User: The target is the 14.7 kDa ribonuclease H-like protein from Nicotiana: MEQFTPPLKVTKVLWEMPPQGWIKVNCDGASRGNPGRSSIGYTLRDDEGNINYACGMLIHETTNNEAEALAIVEELKYCEAKGFAQVILQTDSLLLNNAIEGIWAVSWVIAEYVDEIAKAMSRIHVKLSHIMREGNCRPSSESST

The starting design is a 63-residue minibinder: PPLLVFEQPFTSEKDVSVMFSIVRLLAGVPESERKKVIDEQIEILKKKGKYQAYNALLKAKNQ

This is the structural model for those sequences.
């Protein structure tokens, strides 16, 4: 059995409709305090731009990087369970983008998540895309007491 | 297991965005105070007309 496919290609993807038959996924991982109480969520959009699924969940205390990695793991598990064969994975995490591409050495904890992501990528045709957040940082530190 | 889920056609982008904010808020709240915060958020969502997020949070409250 001959497999000639290039590695996952990193491209800058501006907002545009995914190709027909592709699912676009975005993830969100957050940690309050880094490390601290954390949550994840993700959104799946079809090739017409409609949201077909979105969820949010509370997770164990962890770091921002771990939460973002876990969000990717969970959304790819969902895609695999639903039988989506072609996925555009968008992340605004340079660390995770480079770790998944094998460019960046990461801690053991992140590496464990990257291994899970790579396993899912061996079963799903995933195009990884690193995006910059539109506009600037929103420095609203609206912590209320 | 997921706390809030949207699985319907034409899900609102704004309701999903609000949902993520609420999930982050609840993560920062001790479990003993979660019900109170959920009730407060339900009232806010109702007033703002975010009914997809409102329905999702109502389901989470009843779980």
């Amino acid at each position: 059995m001959e497999q000639f496919t290039p590695p996952l290609k990193v491209t800058k993807v501006l907002w545009e409709m995914p190709p027909q038959g592709w699912i676009k996924v975005n993830c969100d991982g957050a940690s309050r305090g880094n490390p601290g109480r954390s949550s994840i969520g993700y959104t799946l959009r079809d090739d017409e731009g409609n949201i077909n699924y979105a969820c949010g969940m509370l997770i164990h205390e962890t770091t921002n990087n771990e939460a973002e990695a876990l969000a990717i793991v969970e959304e790819l598990k969902y895609c695999e369970a639903k039988g989506f064969a072609q996925v555009i994975l968008q992340t605004d995490s340079l660390l995770l983008n480079n770790a998944i591409e094998g460019i960046w050495a990461v801690s053991w904890v992140i590496a464990e998540y990257v291994d899970e992501i790579a396993k899912a990528m061996s079963r799903i045709h995933v195009k990884l895309s690193h995006i910059m957040r539109e506009g600037n940082c929103r420095p609203s530190s609206e912590s209320s007491t | 297991p997921p706390l809030l889920v949207f699985e319907q056609p034409f899900t609102s982008e704004k309701d999903v965005s609000v949902m993520f904010s609420i999930v982050r808020l609840l993560a920062g709240v001790p479990e003993s105070e979660r019900k109170k915060v959920i009730d407060e958020q339900i009232e806010i969502l109702k007033k703002k007309g975010k009914y997809q997020a409102y329905n999702a949070l109502l389901k989470a409250k009843n779980q």

How does it sit?

Advisor: Every structure and change in binding described here is computed rather than measured. The binder's strand pairs with a target strand through backbone hydrogen bonds to target Ala54 and Gly56. Its first helix lays Val16, Met19, Phe20 and Val23 against the target's sheet, while binder Glu13 forms a salt bridge with target Arg45.

User: What do the binder substitutions L4F, E7M and R34A do?

Advisor: The design ranks far worse. Originally, Leu4 hydrogen-bonds through its backbone to target Gly56, Glu7 lies against target Tyr53, and Arg34 meets target Leu58. No reliable pose emerges afterward, and the three effects cannot be separated.

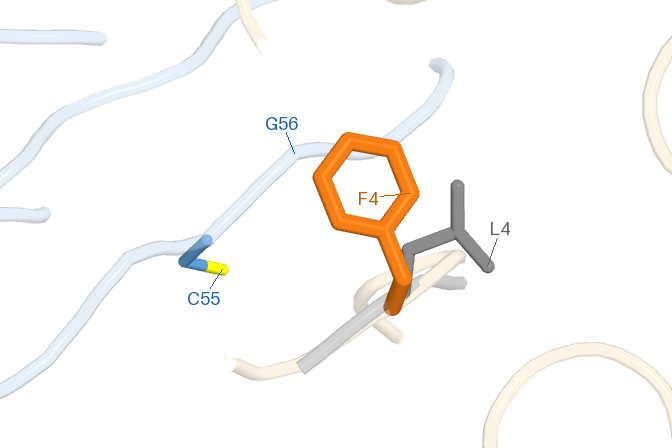
L4F beside target Cys55 and Gly56, with the old side chain gray, the new one orange and target residues blue. The close-ups each come from a single predicted structure, whose polar contacts are dashed; only those that persist from model to model count as bonds in the text.

User: And K50Y?

Advisor: It is predicted to boost binding. Neither lysine nor tyrosine at this loop position steadily touches the target, yet the strand pairing shifts. Binder Leu3 now bonds to target Leu58, Phe6 takes over target Gly56, and Val5 moves from target Tyr53 to Met57. The benefit may therefore be indirect. This design becomes the parent, on which further substitutions are made.

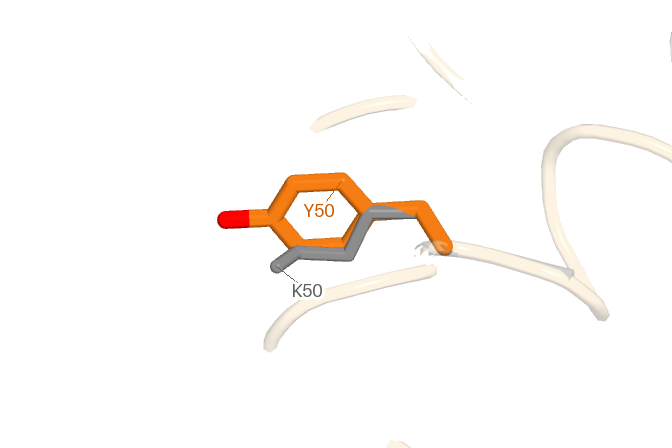
K50Y, with the old binder overlaid on the new pose and no target residue near enough to draw.

User: What about S21E, V29I and Q52E?

Advisor: Together they rank better and are carried forward. Helix positions 21 and 52 have no lasting target contact before or after, and loop residue 29 still only grazes target Arg37. Binder Gly28 even loses its hydrogen bond to that arginine, so the contacts leave the gain unexplained.

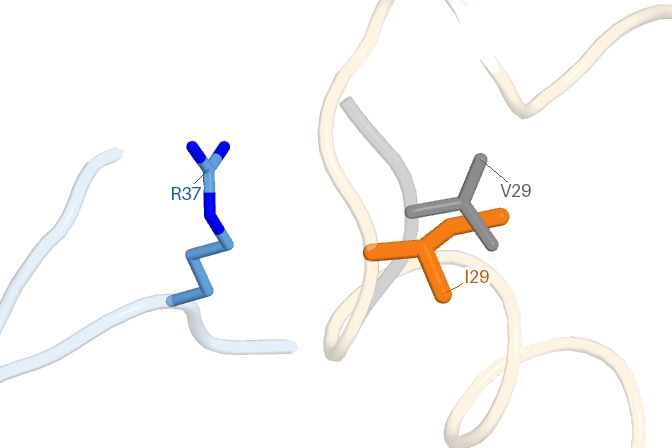
V29I near target Arg37.

User: How does Q8L fare?

Advisor: It ranks about level with the parent, which stays. Either strand residue bonds to target Ala54 through the backbone, which may explain the tolerance, although binder residues 7, 9 and 10 each lose some packing.

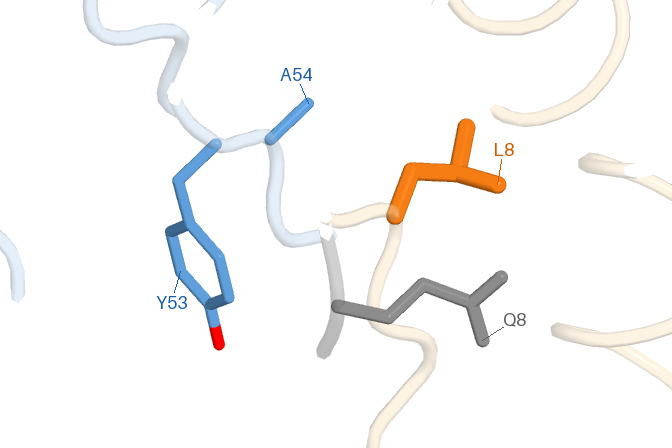
Q8L beside target Tyr53 and Ala54.

User: And L4A, I29F and R34M?

Advisor: Predicted binding is essentially unchanged, and they are not kept. The shorter Ala4 gives up most of its contact with target Met57, while the backbones of Phe29 and Ala27 gain hydrogen bonds to target Arg37. Met34 still meets target Leu58, without placing a positive charge near that arginine. Gains and losses may cancel.

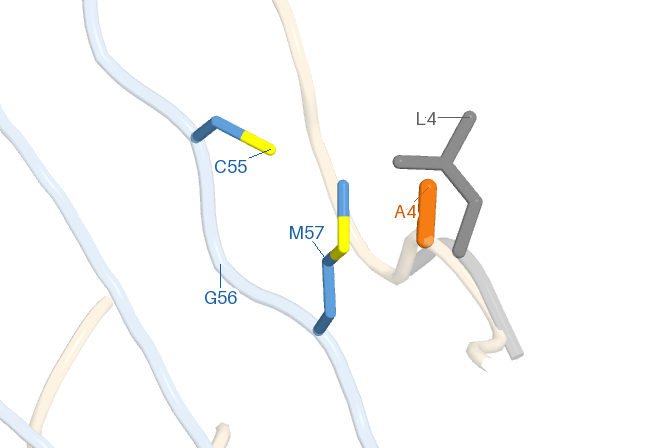
L4A with target Cys55, Gly56 and Met57.

User: What happens with P9A, F20N and P30E?

Advisor: They are computed to be strongly unfavorable, leaving no dependable pose. In the parent's loops, Pro9 rests on target Tyr53 and Pro30 brushes target Arg37. Helical Phe20 covers target Gly41, Tyr42 and Thr43. A small, polar asparagine plausibly covers that patch poorly, though losing the rigid prolines may also matter.

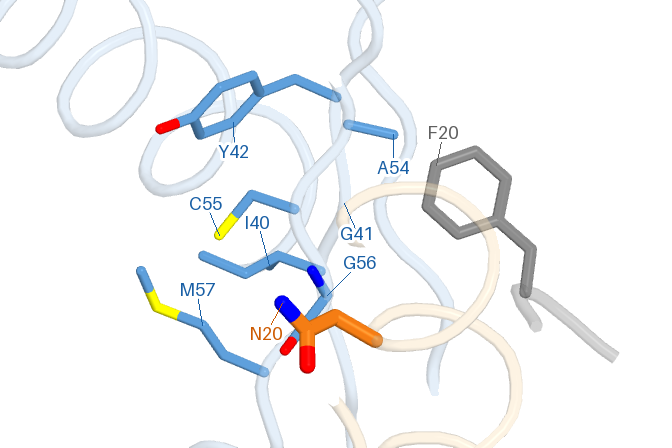
F20N overlaid on the parent's pose, near target Gly41, Tyr42 and Cys55.

User: How about Q8H, P9D and L57V?

Advisor: This design ranks better and becomes the parent. His8 preserves the backbone bond to target Ala54. Asp9 trades proline's packing against target Tyr53 for light contact with target Asn52, Tyr53 and Tyr78. Binder position 57, in the third helix, has no steady target contact either way. Nothing here clearly accounts for the improvement.

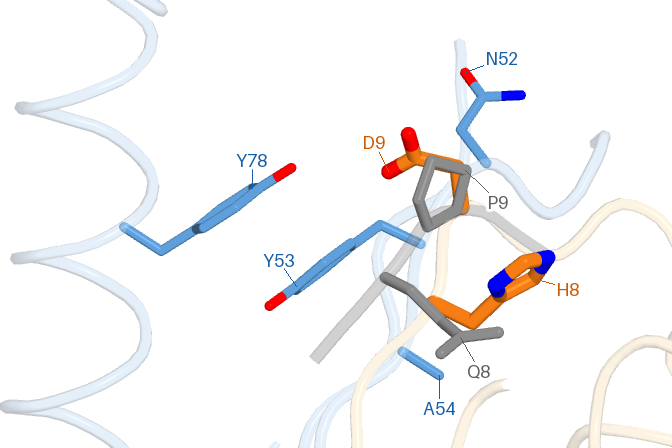
Q8H and P9D with target Asn52, Tyr53, Ala54 and Tyr78.

User: And L3M, V23A and R34Q?

Advisor: They are predicted to diminish binding. Met3 keeps the strand pairing but loses leucine's contact with target Ile59. Ala23 reaches less of the sheet than valine, Gln34 only skims target Leu58, and binder Phe6 loses its packing against target Gly56 and Leu58. Thinner coverage of this region is a likely cause.

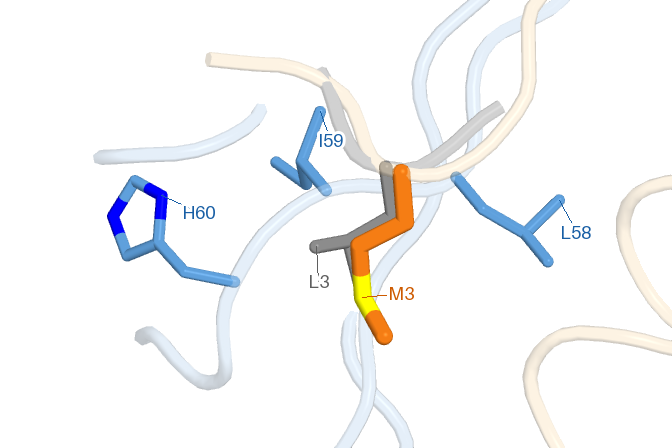
L3M beside target Leu58, Ile59 and His60.

User: What do F6Y, F10D and M19K give?

Advisor: A design that ranks far worse and cannot be placed with confidence. The parent's Phe6 covers target Gly56 and Leu58, while Phe10 and Met19 gather around target Ala54. Burying charges there is probably costly, though the tyrosine's added hydroxyl could contribute.

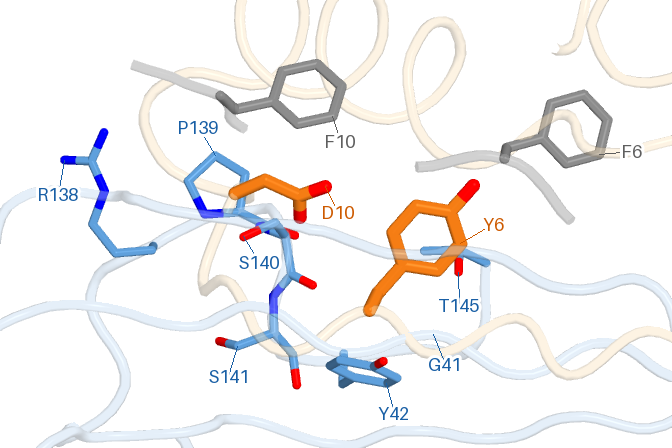
F6Y and F10D overlaid on the parent's pose, with target Gly41, Tyr42, Arg138 and Ser140 among the residues drawn.

User: And F6K, F20L and A27M?

Advisor: These are predicted to diminish binding sharply, and the pose becomes uncertain. Both phenylalanines lie over target glycines, Phe6 on Gly56 and Phe20 on Gly41. Glycine leaves room that a flat ring may fill better than lysine or leucine. Methionine might also crowd the spot where Ala27 lightly meets target Arg37 through Ser39.

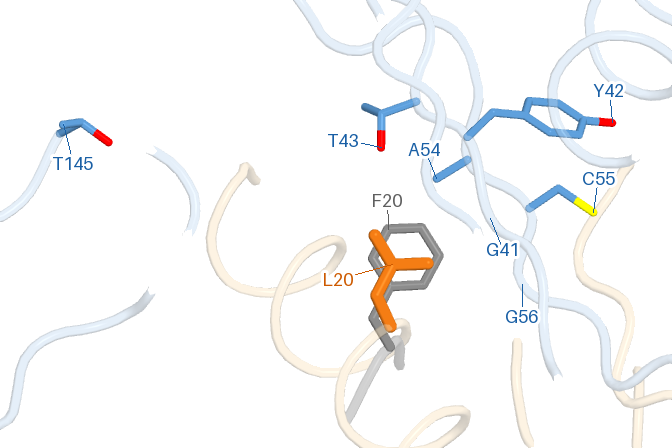
F20L near target Gly41, Thr43 and Cys55.

User: How do F10M, F20Q and R24K compare?

Advisor: They rank far worse than the parent, with no trustworthy pose. Arg24 has no stable target contact in the parent, so suspicion falls on removing the rings of Phe10 from target Ala54 and Phe20 from target Gly41, Thr43 and Cys55.

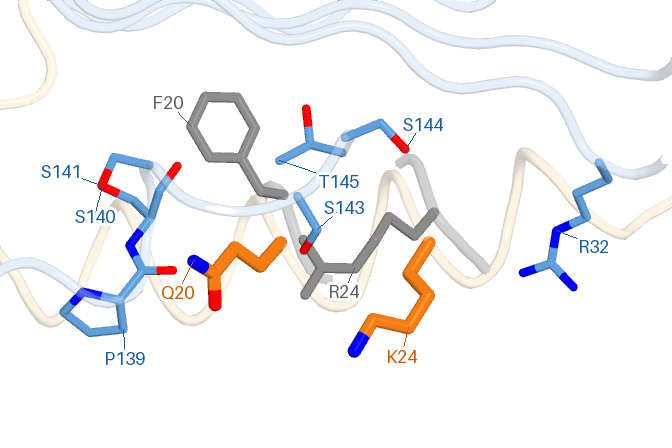
F20Q and R24K overlaid on the parent's pose, with target residues including Arg32, Ser140 and Thr145.

User: What about E7A, F10Y and R34E?

Advisor: The combination is computed to be highly unfavorable, and no clear placement results. Alanine cannot reproduce Glu7's side-chain interactions around target Tyr53 and Cys55, and Tyr10 adds a hydroxyl to the ring that meets target Ala54. Glu34 should relieve repulsion from target Arg37, but any such benefit fails to rescue the design.

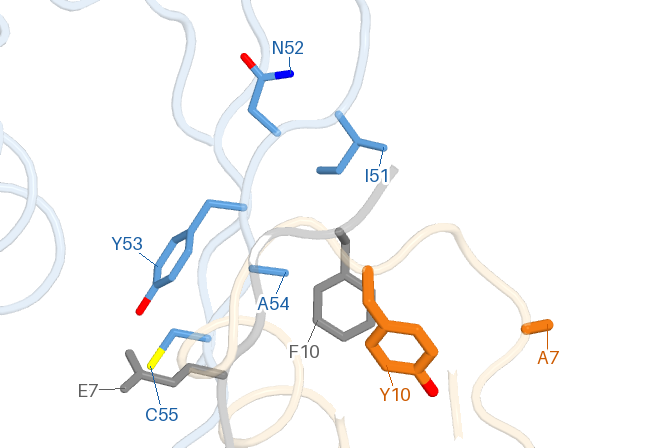
E7A and F10Y overlaid on the parent's pose, beside target Ile51 through Cys55.

User: And P2N, F10L and F20Y?

Advisor: They rank far worse, without a credible pose. In the parent, Pro2 sits against target Met57, Phe10 against target Ala54 and Phe20 over target Gly41. Leucine stays hydrophobic and tyrosine aromatic, so exact shape may matter, but the proline's loss could also be responsible.

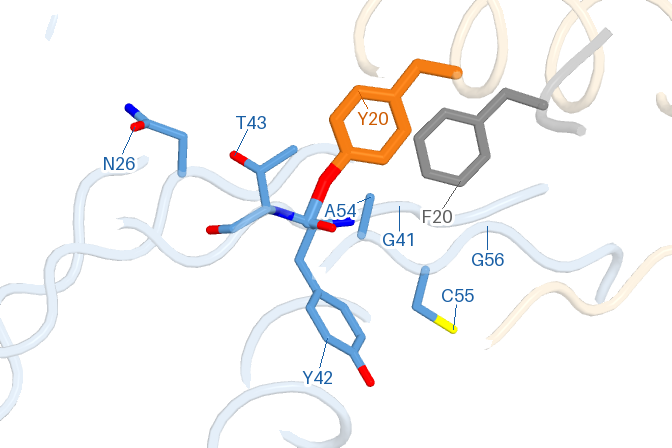
F20Y near target Gly41, Thr43 and Cys55.

User: What follows from P2I, F6L and E13W?

Advisor: They are predicted to diminish binding greatly. The binder adopts a different pose, with Ile2 leaving target Met57 and just reaching target Ala54. Leu6 lacks the backbone bond to target Gly56, and Trp13 loses both the salt bridge to target Arg45 and the contact with target Ile51. Which substitution drives the move is unclear.

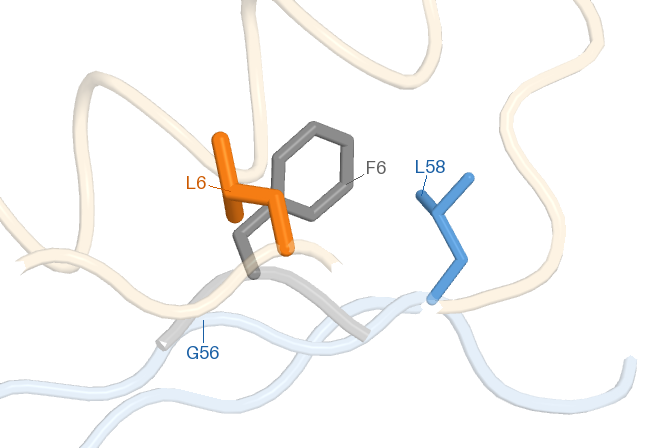
F6L beside target Gly56 and Leu58.

User: And E13S?

Advisor: It is computed to be roughly neutral, so the parent stays. Serine gives up the salt bridge to target Arg45 and only grazes target Ile51, suggesting that this charge pair contributes little overall.

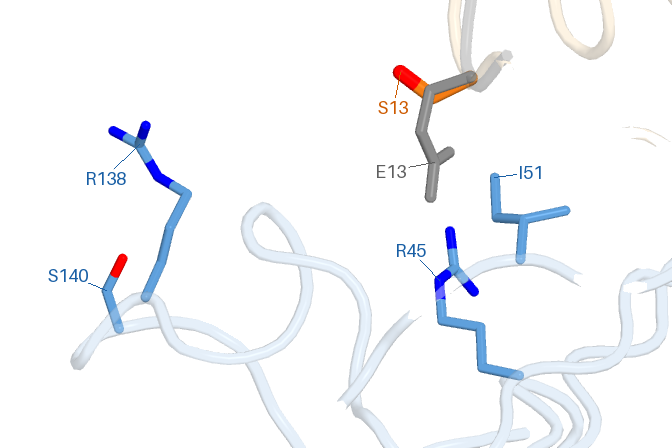
E13S with target Arg45, Ile51, Arg138 and Ser140.

User: How does P30K do?

Advisor: It ranks about the same and is not adopted. Both loop residues make only glancing contact with target Arg37, perhaps too little for the added charge to matter. Binder Phe6 loses its contact with target Leu58 at no evident cost.

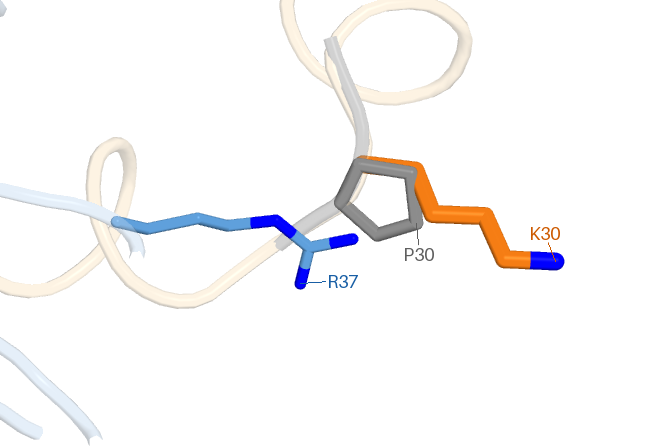
P30K near target Arg37.

User: Which design is best overall?

Advisor: The one carrying Q8H, P9D, S21E, V29I, K50Y, Q52E and L57V. It ranks far better than the start, and its interface is predicted with confidence.

Its sequence is: PPLLVFEHDFTSEKDVSVMFEIVRLLAGIPESERKKVIDEQIEILKKKGYYEAYNAVLKAKNQ

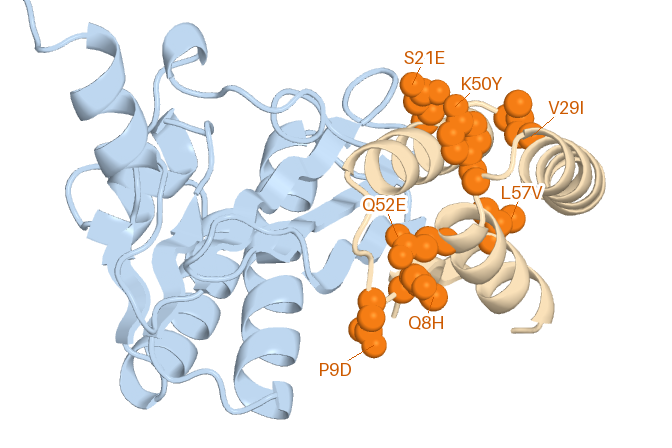
The final complex, with the target pale blue, the binder pale orange and side chains that differ from the start as orange spheres.

User: What does this target want from a binder?

Advisor: The predictions favor a strand whose backbone pairs with target Leu58, Gly56 and Ala54, through binder positions 3, 4, 6 and 8. Around it, they favor hydrophobic cover: Phe6 and Phe20 over the target's glycines, Phe10, Val16 and Met19 around target Ala54, and Leu3 and Leu26 against target Leu58. Glu7 adds a hydrogen bond to target Tyr53. Tyrosine is favored at binder position 50 despite lacking steady contact, while positions 8, 13 and 30 tolerate the single substitutions tried.

The predictions argue against replacing the three phenylalanines, putting charges on the hydrophobic face, or thinning the packing around target Leu58. Those warnings come from combined substitutions, so they apply more firmly to the cluster than to any one residue.